An antibody Fv against a helical surface of a BON domain-containing protein

The surface covered by this antibody Fv is a largely helical patch on a BON domain-containing protein from an Armatimonadota bacterium, where tyrosine, methionine and leucine side chains lie among charged residues. All structures and outcomes described here reflect a computational picture of the interface, and none has been measured.

Target sequence: MKDGIIEQDLRETIALDPRGDYWNVQVQVRDGVVHISGRVPTYRKLMDLHLLAAETPGVKLVVNKAIVDGDRSHHRPVVIG

Starting design: VH: QVQLVQSGAEVKKPGSSVKVSCKASGGSSRILFLSWVRQAPGQGLEWMGWIIPLFGKANYAQKFQGRVIITADESSNTAYMELNSLKSEDTAVYYCAKLNFDDEDDDSDSDLFYLDIWGQGTMVTVSS VL: DIVLTQTPLSLPVSLGDQASISCRSSQSHVYSDGYSDLHWYLQKPGQSPKLLIYKITNRYSGVPDRFSGSGSGTDFTLKISRVEAEDLGVYFCSQSNIDLIETFGAGTKLELK

Folding the sequences together gives this model.
């Protein structure tokens, strides 16, 4: 599968995040290797992003260098309970 | 069901190091987050750090920063906790435990951090 | 950092009694603070801790319905409607911050009178 198709598929999937939490994430694909950089708000989002990339068809490897921003003012869950 | 099996008990002298292993077996998915917690005799639970085995990224409690090294070998589904410069106060049972996140919708951005599967524990005794 | 204060530290009971264990968090459960929901663990003698209640009120798989969790803000309670021998042990509450730094309460020992 061509890198450009993989890259576009991944970018579209990231853009569908209902909270828009991946606005400061960059992805590039070379030889089936996904390179992720930028900032995410929580470790949950960091891990979700990595798995999402790894599960994208045609991906061989994910190199994830995104960091957790630590901005807690943006993300407060509704208690479900 | 995932099971966490830890290496056996160890007796160490002050100033030495210990490396405890934690192997995941069973279940259909890899361990995404693993935490290390210790318990001194007659005492409560003390968090030491966690690792994301997929990244090799670890975070440590400030108390242990500089003395603890947590690593993972993704290919063998095994994590390790190494504690250096041992003192008698480090005598404890050391647990690895699987961190879990609730599968809620995207509106739930809480780190719903709970330890659902625990290893059997590894007793480390530090005595002169 | 979060400080979790459990009361009582020791709770003597007779079998069949109701039991109530309190956990108070030093910080409020609000968006800007990045705190997670409160969880409860039971450690029976000679065993590893086991998850009992997660997200304040949810019983983990296999946990009997005589266990219930409640609370909001900084004050949380675990109740046991009828204590059985298998319930004896030490109960820990826990909470984490946004960096997944876990804090445990000191524990409450549920023991026979």
């Amino acid at each position: 599968m061509k890198d450009g198709i993989i890259e576009q598929d991944l970018r579209e999937t990231i853009a569908l995040d209902p909270r828009g939490d991946y606005w400061n994430v960059q992805v590039q694909v070379r030889d089936g290797v996904v390179h992720i950089s930028g900032r995410v708000p929580t470790y949950r989002k960091l891990m979700d992003l990595h798995l999402l990339a790894a599960e994208t068809p045609g991906v061989k490897l994910v190199v994830n260098k995104a960091i957790v921003d630590g901005d807690r003012s943006h993300h407060r869950p509704v208690v479900i309970g | 069901q995932v099971q966490l099996v830890q290496s056996g008990a160890e007796v160490k002298k002050p100033g030495s190091s210990v490396k405890v292993s934690c192997k995941a077996s069973g279940g259909s998915s890899r361990i995404l987050f693993l935490s290390w917690v210790r318990q001194a005799p007659g005492q409560g639970l003390e968090w030491m750090g966690w690792i994301i085995p997929l990244f090799g990224k670890a975070n440590y409690a400030q108390k242990f920063q500089g003395r603890v090294i947590i690593t993972a070998d993704e290919s063998s589904n095994t994590a390790y906790m190494e504690l250096n410069s041992l003192k008698s106060e480090d005598t404890a049972v050391y647990y690895c435990a699987k961190l879990n996140f609730d599968d809620e919708d995207d509106d739930s951005d809480s780190d719903l951090f709970y330890l659902d599967i625990w290893g059997q524990g590894t007793m480390v005794t530090v005595s002169s | 950092d979060i400080v979790l204060t459990q009361t009582p530290l020791s709770l003597p009971v007779s079998l069949g009694d109701q039991a109530s264990i309190s956990c108070r968090s030093s910080q409020s459960h609000v968006y800007s603070d990045g705190y997670s929901d409160l969880h409860w663990y039971l450690q029976k003698p000679g065993q590893s801790p086991k998850l009992l209640i997660y997200k304040i009120t949810n019983r983990y798989s296999g946990v009997p319905d005589r266990f219930s969790g409640s609370g909001s803000g900084t004050d949380f309670t675990l109740k046991i409607s009828r204590v059985e021998a298998e319930d004896l042990g030490v109960y820990f509450c826990s909470q984490s911050n946004i960096d997944l730094i876990e804090t445990f309460g000191a524990g409450t020992k549920l023991e026979l009178k």

Numbering is sequential along each chain and follows no antibody scheme. Binder residues are marked VH or VL, and unmarked residues belong to the target. Initially, CDR-H1 covers Met47 and Leu51, CDR-H2 spans Tyr43 to His50 and reaches Asn64, and the acidic CDR-H3 meets Arg19, Thr42 and Arg44. Each mutant is made from, and compared with, the baseline, meaning the best design so far.

Mutating VH Leu32 to Val, VL Tyr31 to Phe and VL Ile56 to Tyr leaves predicted affinity about the same. The shorter valine keeps Met47 but no longer reaches Leu51, the phenylalanine settles against Pro77, and VL position 56 stays out of the interface.

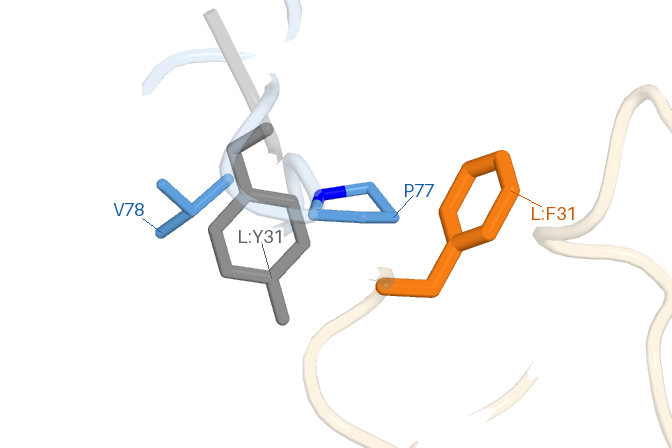
VL Tyr31 to Phe near Pro77 and Val78, with the old side chain in gray overlaid on the new pose, the new one in orange and target residues in blue. Throughout, dashed lines are the polar contacts of just the one model drawn; the discussion ignores those that don't recur across predictions.

With VH Leu54 to Ile and VH Asp109 to Asn, predicted affinity is essentially unchanged. Isoleucine lies against His50 as leucine does. The neutral asparagine still touches Arg19 but gives up the salt bridge, which suggests that this charge pair contributes little.

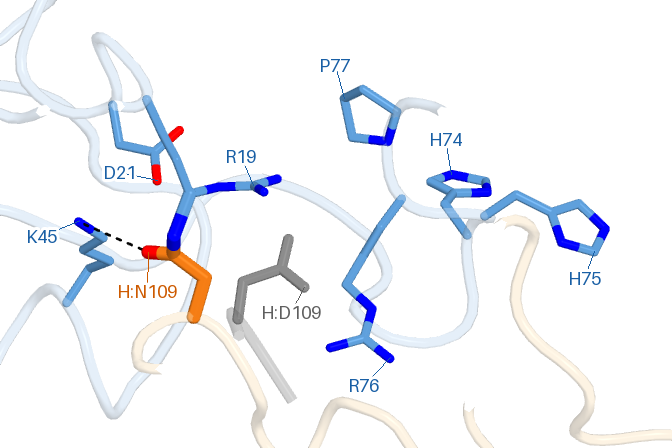
VH Asp109 to Asn, with target residues including Arg19, Asp21 and Lys45.

The pairing of VH Ser110 to Gln with VL Asn58 to Phe is computed to be neutral. The binder shifts, and VH position 110 trades a glancing contact with Arg44 for one with Thr42. VL position 58, in CDR-L2, engages the target in neither form.

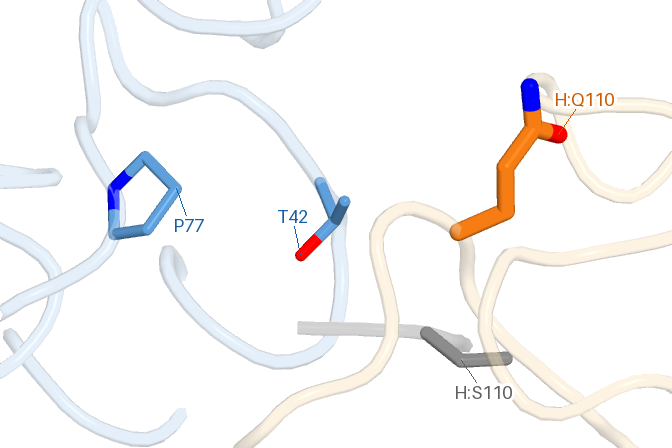
VH Ser110 to Gln, shown with Thr42 and Pro77.

Changing VL Ser32 to Val and VL Asp37 to Glu has little effect on predicted affinity. Both lie in CDR-L1, where the serine only grazes Arg72 and neither replacement finds a stable partner.

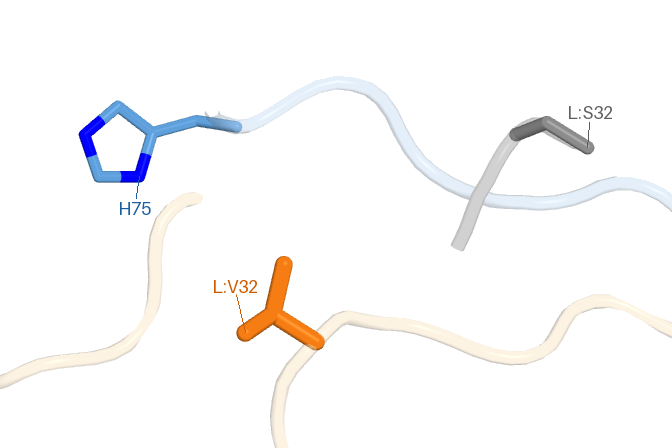
VL Ser32 to Val near His75, with the old binder overlaid on the new pose.

When VH Ile31 to Lys is combined with VH Phe55 to Ile, predicted affinity increases greatly, and this mutant becomes the baseline. VH Ile31 has no consistent contact, whereas lysine forms a salt bridge with Asp48 and rests against Leu51. Its charged tip and aliphatic stem suit an acid beside a hydrophobic patch. VH Ile55 retains the ring's contacts with Leu46, Met47, His50 and Asn64. As the binder moves, VH Arg30 pairs with Glu55 and VH Leu54 reaches Leu51. The new salt bridges plausibly help, but neither mutation is tested alone.

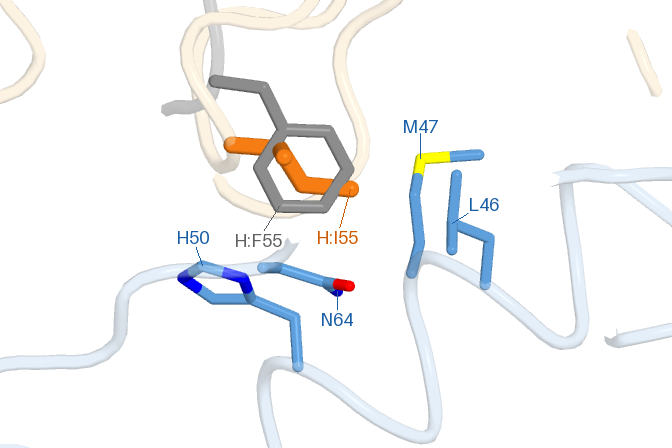
VH Phe55 to Ile among Leu46, Met47, His50 and Asn64.

Introducing VH Ser108 to Ile and VL Ile98 to Phe holds predicted affinity roughly level. The first loses a faint contact with Arg72 and the second still only brushes Tyr43, so the added hydrophobic bulk apparently finds little to cover.

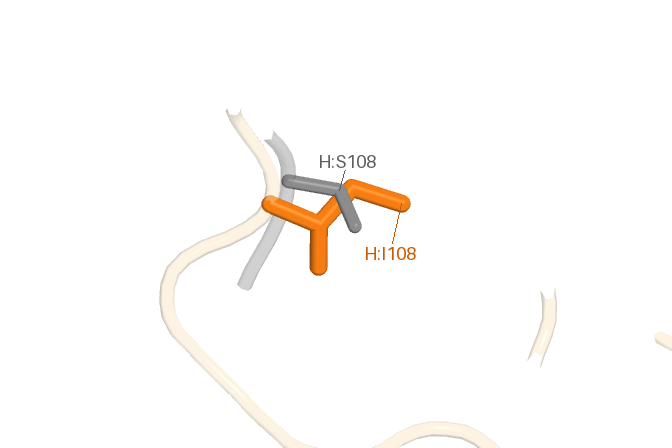
VH Ser108 to Ile, with no target residue close enough to be drawn.

A mutant carrying VH Ile52 to Thr, VH Leu54 to Phe and VH Asp111 to Asn is computed to be strongly unfavorable. The smaller, polar threonine loses the packing against Tyr43 and Met47, while phenylalanine preserves the contacts with His50 and Leu51. VH Asp111 sits against Thr42 and Tyr43 and hydrogen bonds to the backbone of Tyr43 and Arg44, and asparagine does none of this. A carboxylate suits the exposed backbone amides at the start of a helix, so this loss may matter alongside the lost packing.

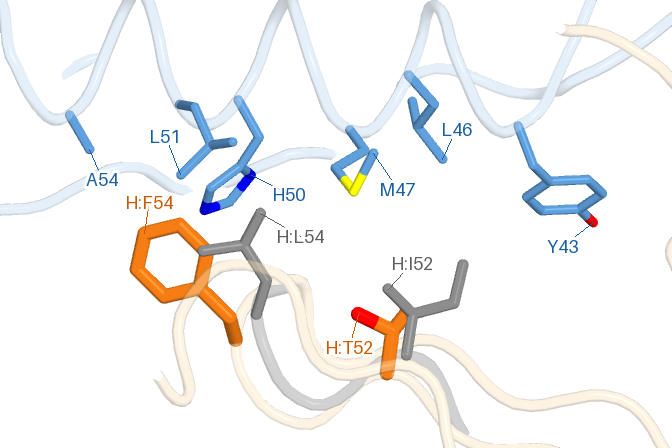
VH Leu54 to Phe and VH Ile52 to Thr, with Tyr43, Met47, His50, Leu51 and their neighbors.

Together, VH Leu54 to Ile, VH Ser110 to Asp and VH Asp111 to Glu make no appreciable difference to predicted affinity. Isoleucine keeps His50 and Leu51, and VH position 110 loses its backbone hydrogen bond to Arg44. Glutamate maintains the bonds to the helix backbone and adds one to Thr42, suggesting that a longer acid can serve here.

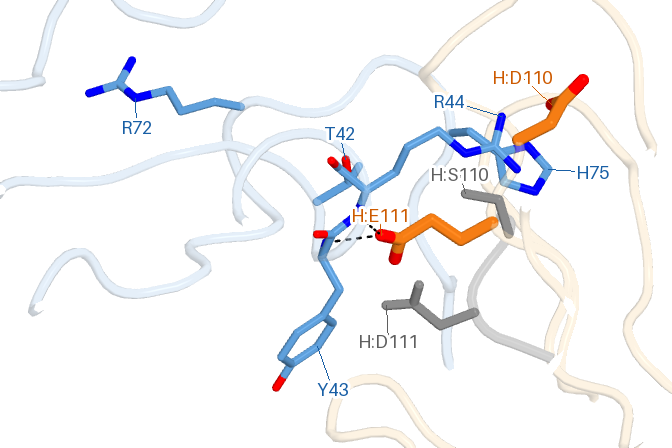
VH Asp111 to Glu and VH Ser110 to Asp, with Thr42, Tyr43, Arg44, Arg72 and His75.

For VH Asp107 to Ser with VH Asp111 to Ser, predicted affinity decreases. VH position 107 is marginal to Arg19 either way, but VH Ser111 lets go of Thr42, Tyr43 and Arg44. That loss is the likelier cause, although both mutations remove a negative charge.

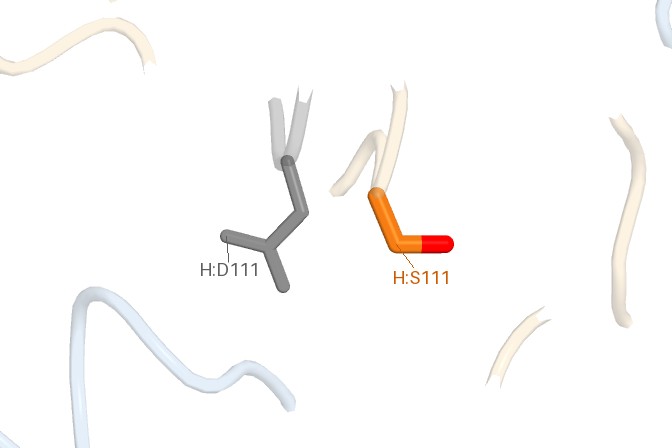
VH Asp111 to Ser, with the old binder overlaid on the new pose and no target residue near enough to draw.

The combination of VH Asp103 to Gln, VH Asp111 to Leu and VH Phe113 to Arg is computed to be unfavorable. Leucine, whose side chain cannot hydrogen bond, leaves the start of the helix for His75, and arginine loses a slight contact with Tyr43. A new hydrogen bond from glutamine to Arg44 apparently does not compensate.

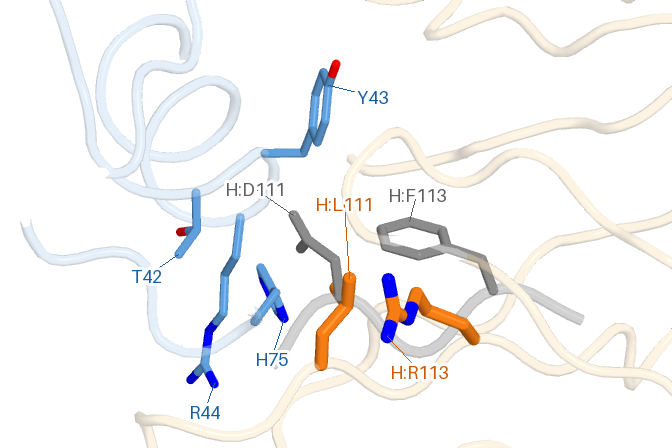
VH Asp111 to Leu and VH Phe113 to Arg, with Thr42, Tyr43, Arg44 and His75.

After VH Arg30 to Lys and VL Leu100 to Ile, predicted affinity hardly moves. Isoleucine preserves the hydrophobic contact of CDR-L3 with Tyr43. Lysine only skims Glu55, so the salt bridge made by arginine appears dispensable.

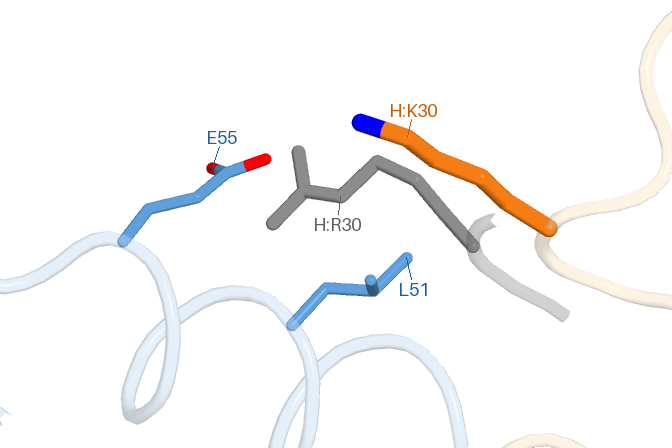
VH Arg30 to Lys beside Leu51 and Glu55.

Mutating VH Asp109 to Ser and VH Asp111 to Glu is computed to be about neutral. VH position 109 drifts from the edge of Thr42 toward Arg72, His74 and His75, touching them only lightly. Glutamate again holds the backbone of Tyr43 and Arg44, consistent with charge mattering more than length.

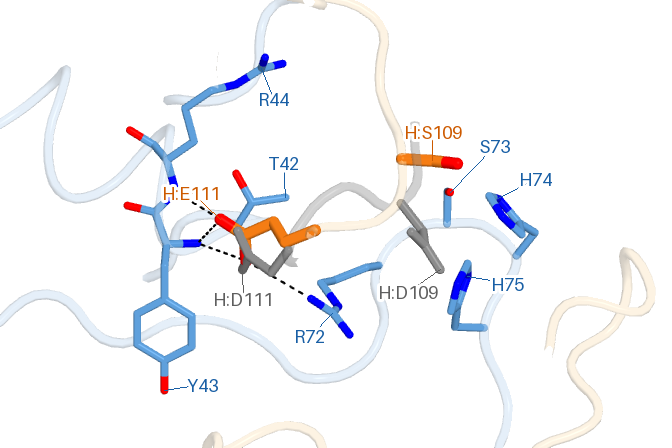
VH Asp111 to Glu and VH Asp109 to Ser, with Thr42 through Arg44, Arg72 through His75 and the old binder overlaid.

With VH Leu54 to Arg, VH Asp109 to Leu and VL Leu100 to Asn, predicted affinity decreases. Arginine keeps Leu51 but loses both the packing and the backbone hydrogen bond to His50. The polar asparagine releases Tyr43, while VH position 109 remains peripheral. VH Phe101 and VH Asp111 also lose contacts as the binder shifts, so the cost may be spread across several sites.

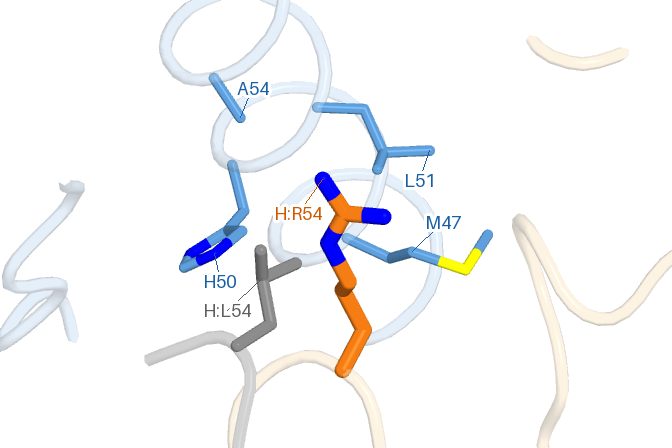
VH Leu54 to Arg near Met47, His50, Leu51 and Ala54.

Combining VH Phe33 to Val, VH Ile52 to Leu and VH Leu54 to Thr is computed to be unfavorable. VH positions 33 and 52 both touch Met47 but no longer Tyr43, and threonine loses Leu51 and the hydrogen bond to His50. These smaller or differently branched side chains probably cover the helix less completely.

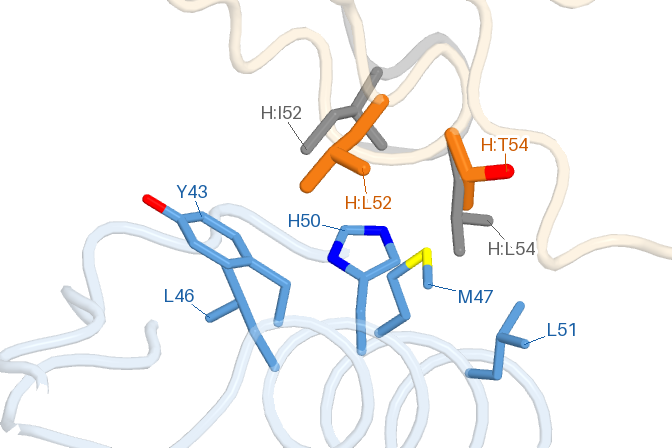
VH Leu54 to Thr and VH Ile52 to Leu, with Tyr43, Leu46, Met47, His50 and Leu51.

When VH Phe33 to Gln accompanies VH Ser110 to Trp, predicted affinity decreases. Glutamine gives up the aromatic packing on Tyr43, and tryptophan merely grazes Thr42 where serine's backbone bonds to Arg44. VH Asp106 gains a salt bridge with Arg44, but those from CDR-H1 to Asp48 and Glu55 disappear, perhaps because the phenylalanine helps seat that loop.

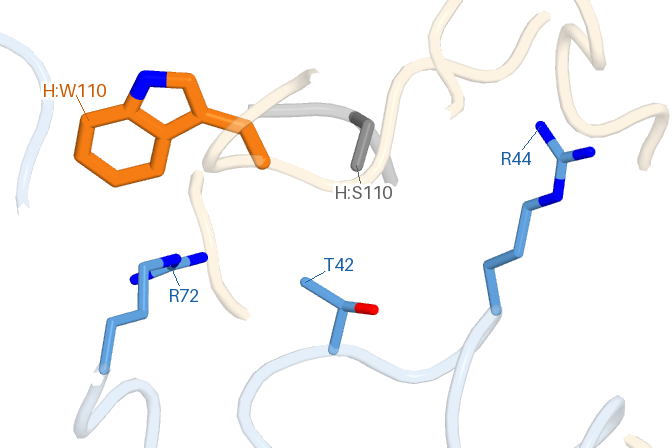
VH Ser110 to Trp, with Thr42, Arg44 and Arg72.

In the mutant with VH Phe33 to Asp, VH Ile52 to Phe and VL Ile98 to Asp, predicted affinity decreases sharply. Both VH positions lose Tyr43, and VH Lys31 parts from Asp48 and Leu51. Placing a carboxylate beside the hydrophobic Met47 is probably costly, and a new salt bridge between VL Asp98 and Arg72 does not rescue the combination.

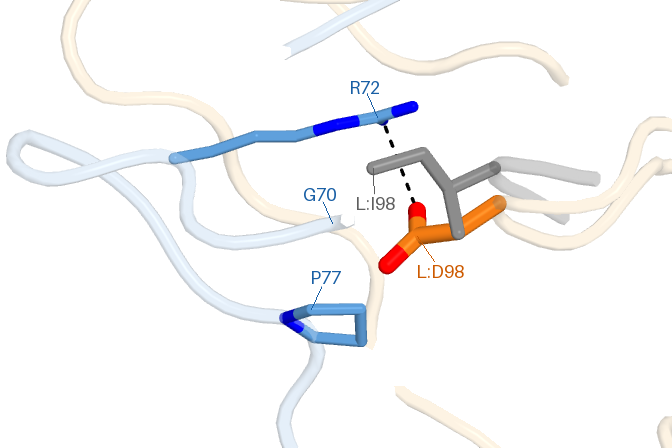
VL Ile98 to Asp near Gly70, Arg72 and Pro77, with the old binder overlaid on the new pose.

The set of VH Leu32 to Ser, VH Asp109 to Asn and VL Ile98 to Pro is computed to be favorable and becomes the baseline. Serine lightly touches Met47, replacing a leucine that has no stable contact in the preceding baseline. Asparagine rests against Arg19 and proline against Arg72, where their predecessors only skim the target. VH Lys31 gains Met47, while the salt bridge to Glu55 is lost. Proline may stiffen CDR-L3 usefully, but the contributions cannot be separated, and the same asparagine appears earlier in a neutral mutant.

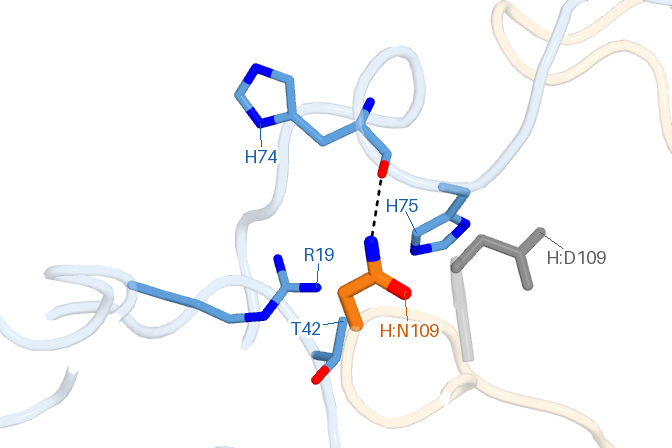
VH Asp109 to Asn near Arg19, Thr42, His74 and His75, with the old binder overlaid on the new pose.

This mutant is the best design overall, with a confidently modelled interface and predicted affinity far above that of the start. It carries VH Ile31 to Lys, VH Leu32 to Ser, VH Phe55 to Ile, VH Asp109 to Asn and VL Ile98 to Pro.

Final design: VH: QVQLVQSGAEVKKPGSSVKVSCKASGGSSRKSFLSWVRQAPGQGLEWMGWIIPLIGKANYAQKFQGRVIITADESSNTAYMELNSLKSEDTAVYYCAKLNFDDEDDDSNSDLFYLDIWGQGTMVTVSS VL: DIVLTQTPLSLPVSLGDQASISCRSSQSHVYSDGYSDLHWYLQKPGQSPKLLIYKITNRYSGVPDRFSGSGSGTDFTLKISRVEAEDLGVYFCSQSNPDLIETFGAGTKLELK

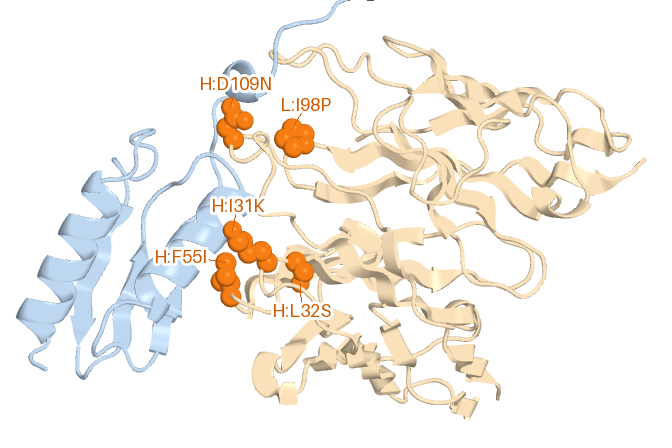
The whole final complex, with the target in pale blue, the binder in pale orange and side chains that differ from the start as orange spheres.

For this target, the predictions favor a hydrophobic cover over the helix with a charged anchor on either side. VH Phe33, VH Trp50, VH Ile52 and VL Leu100 surround Tyr43, VH Phe101 meets Arg44 and Met47, and aliphatic residues at VH positions 54 and 55 cover Leu46, Met47, His50 and Leu51. One anchor is a lysine at VH position 31, facing Asp48. The other is aspartate or glutamate at VH position 111, bonded to the backbone of Tyr43 and Arg44. At the rim, uncharged contacts with Arg19 and Arg72 appear sufficient.

Exchanging leucine for isoleucine is tolerated at VH position 54 and VL position 100. The predictions disfavor mutants that remove the acid at VH position 111, replace VH Phe33 or VH Ile52, or put polar side chains into the hydrophobic cover, although each of these preferences is inferred from mutations made in combination.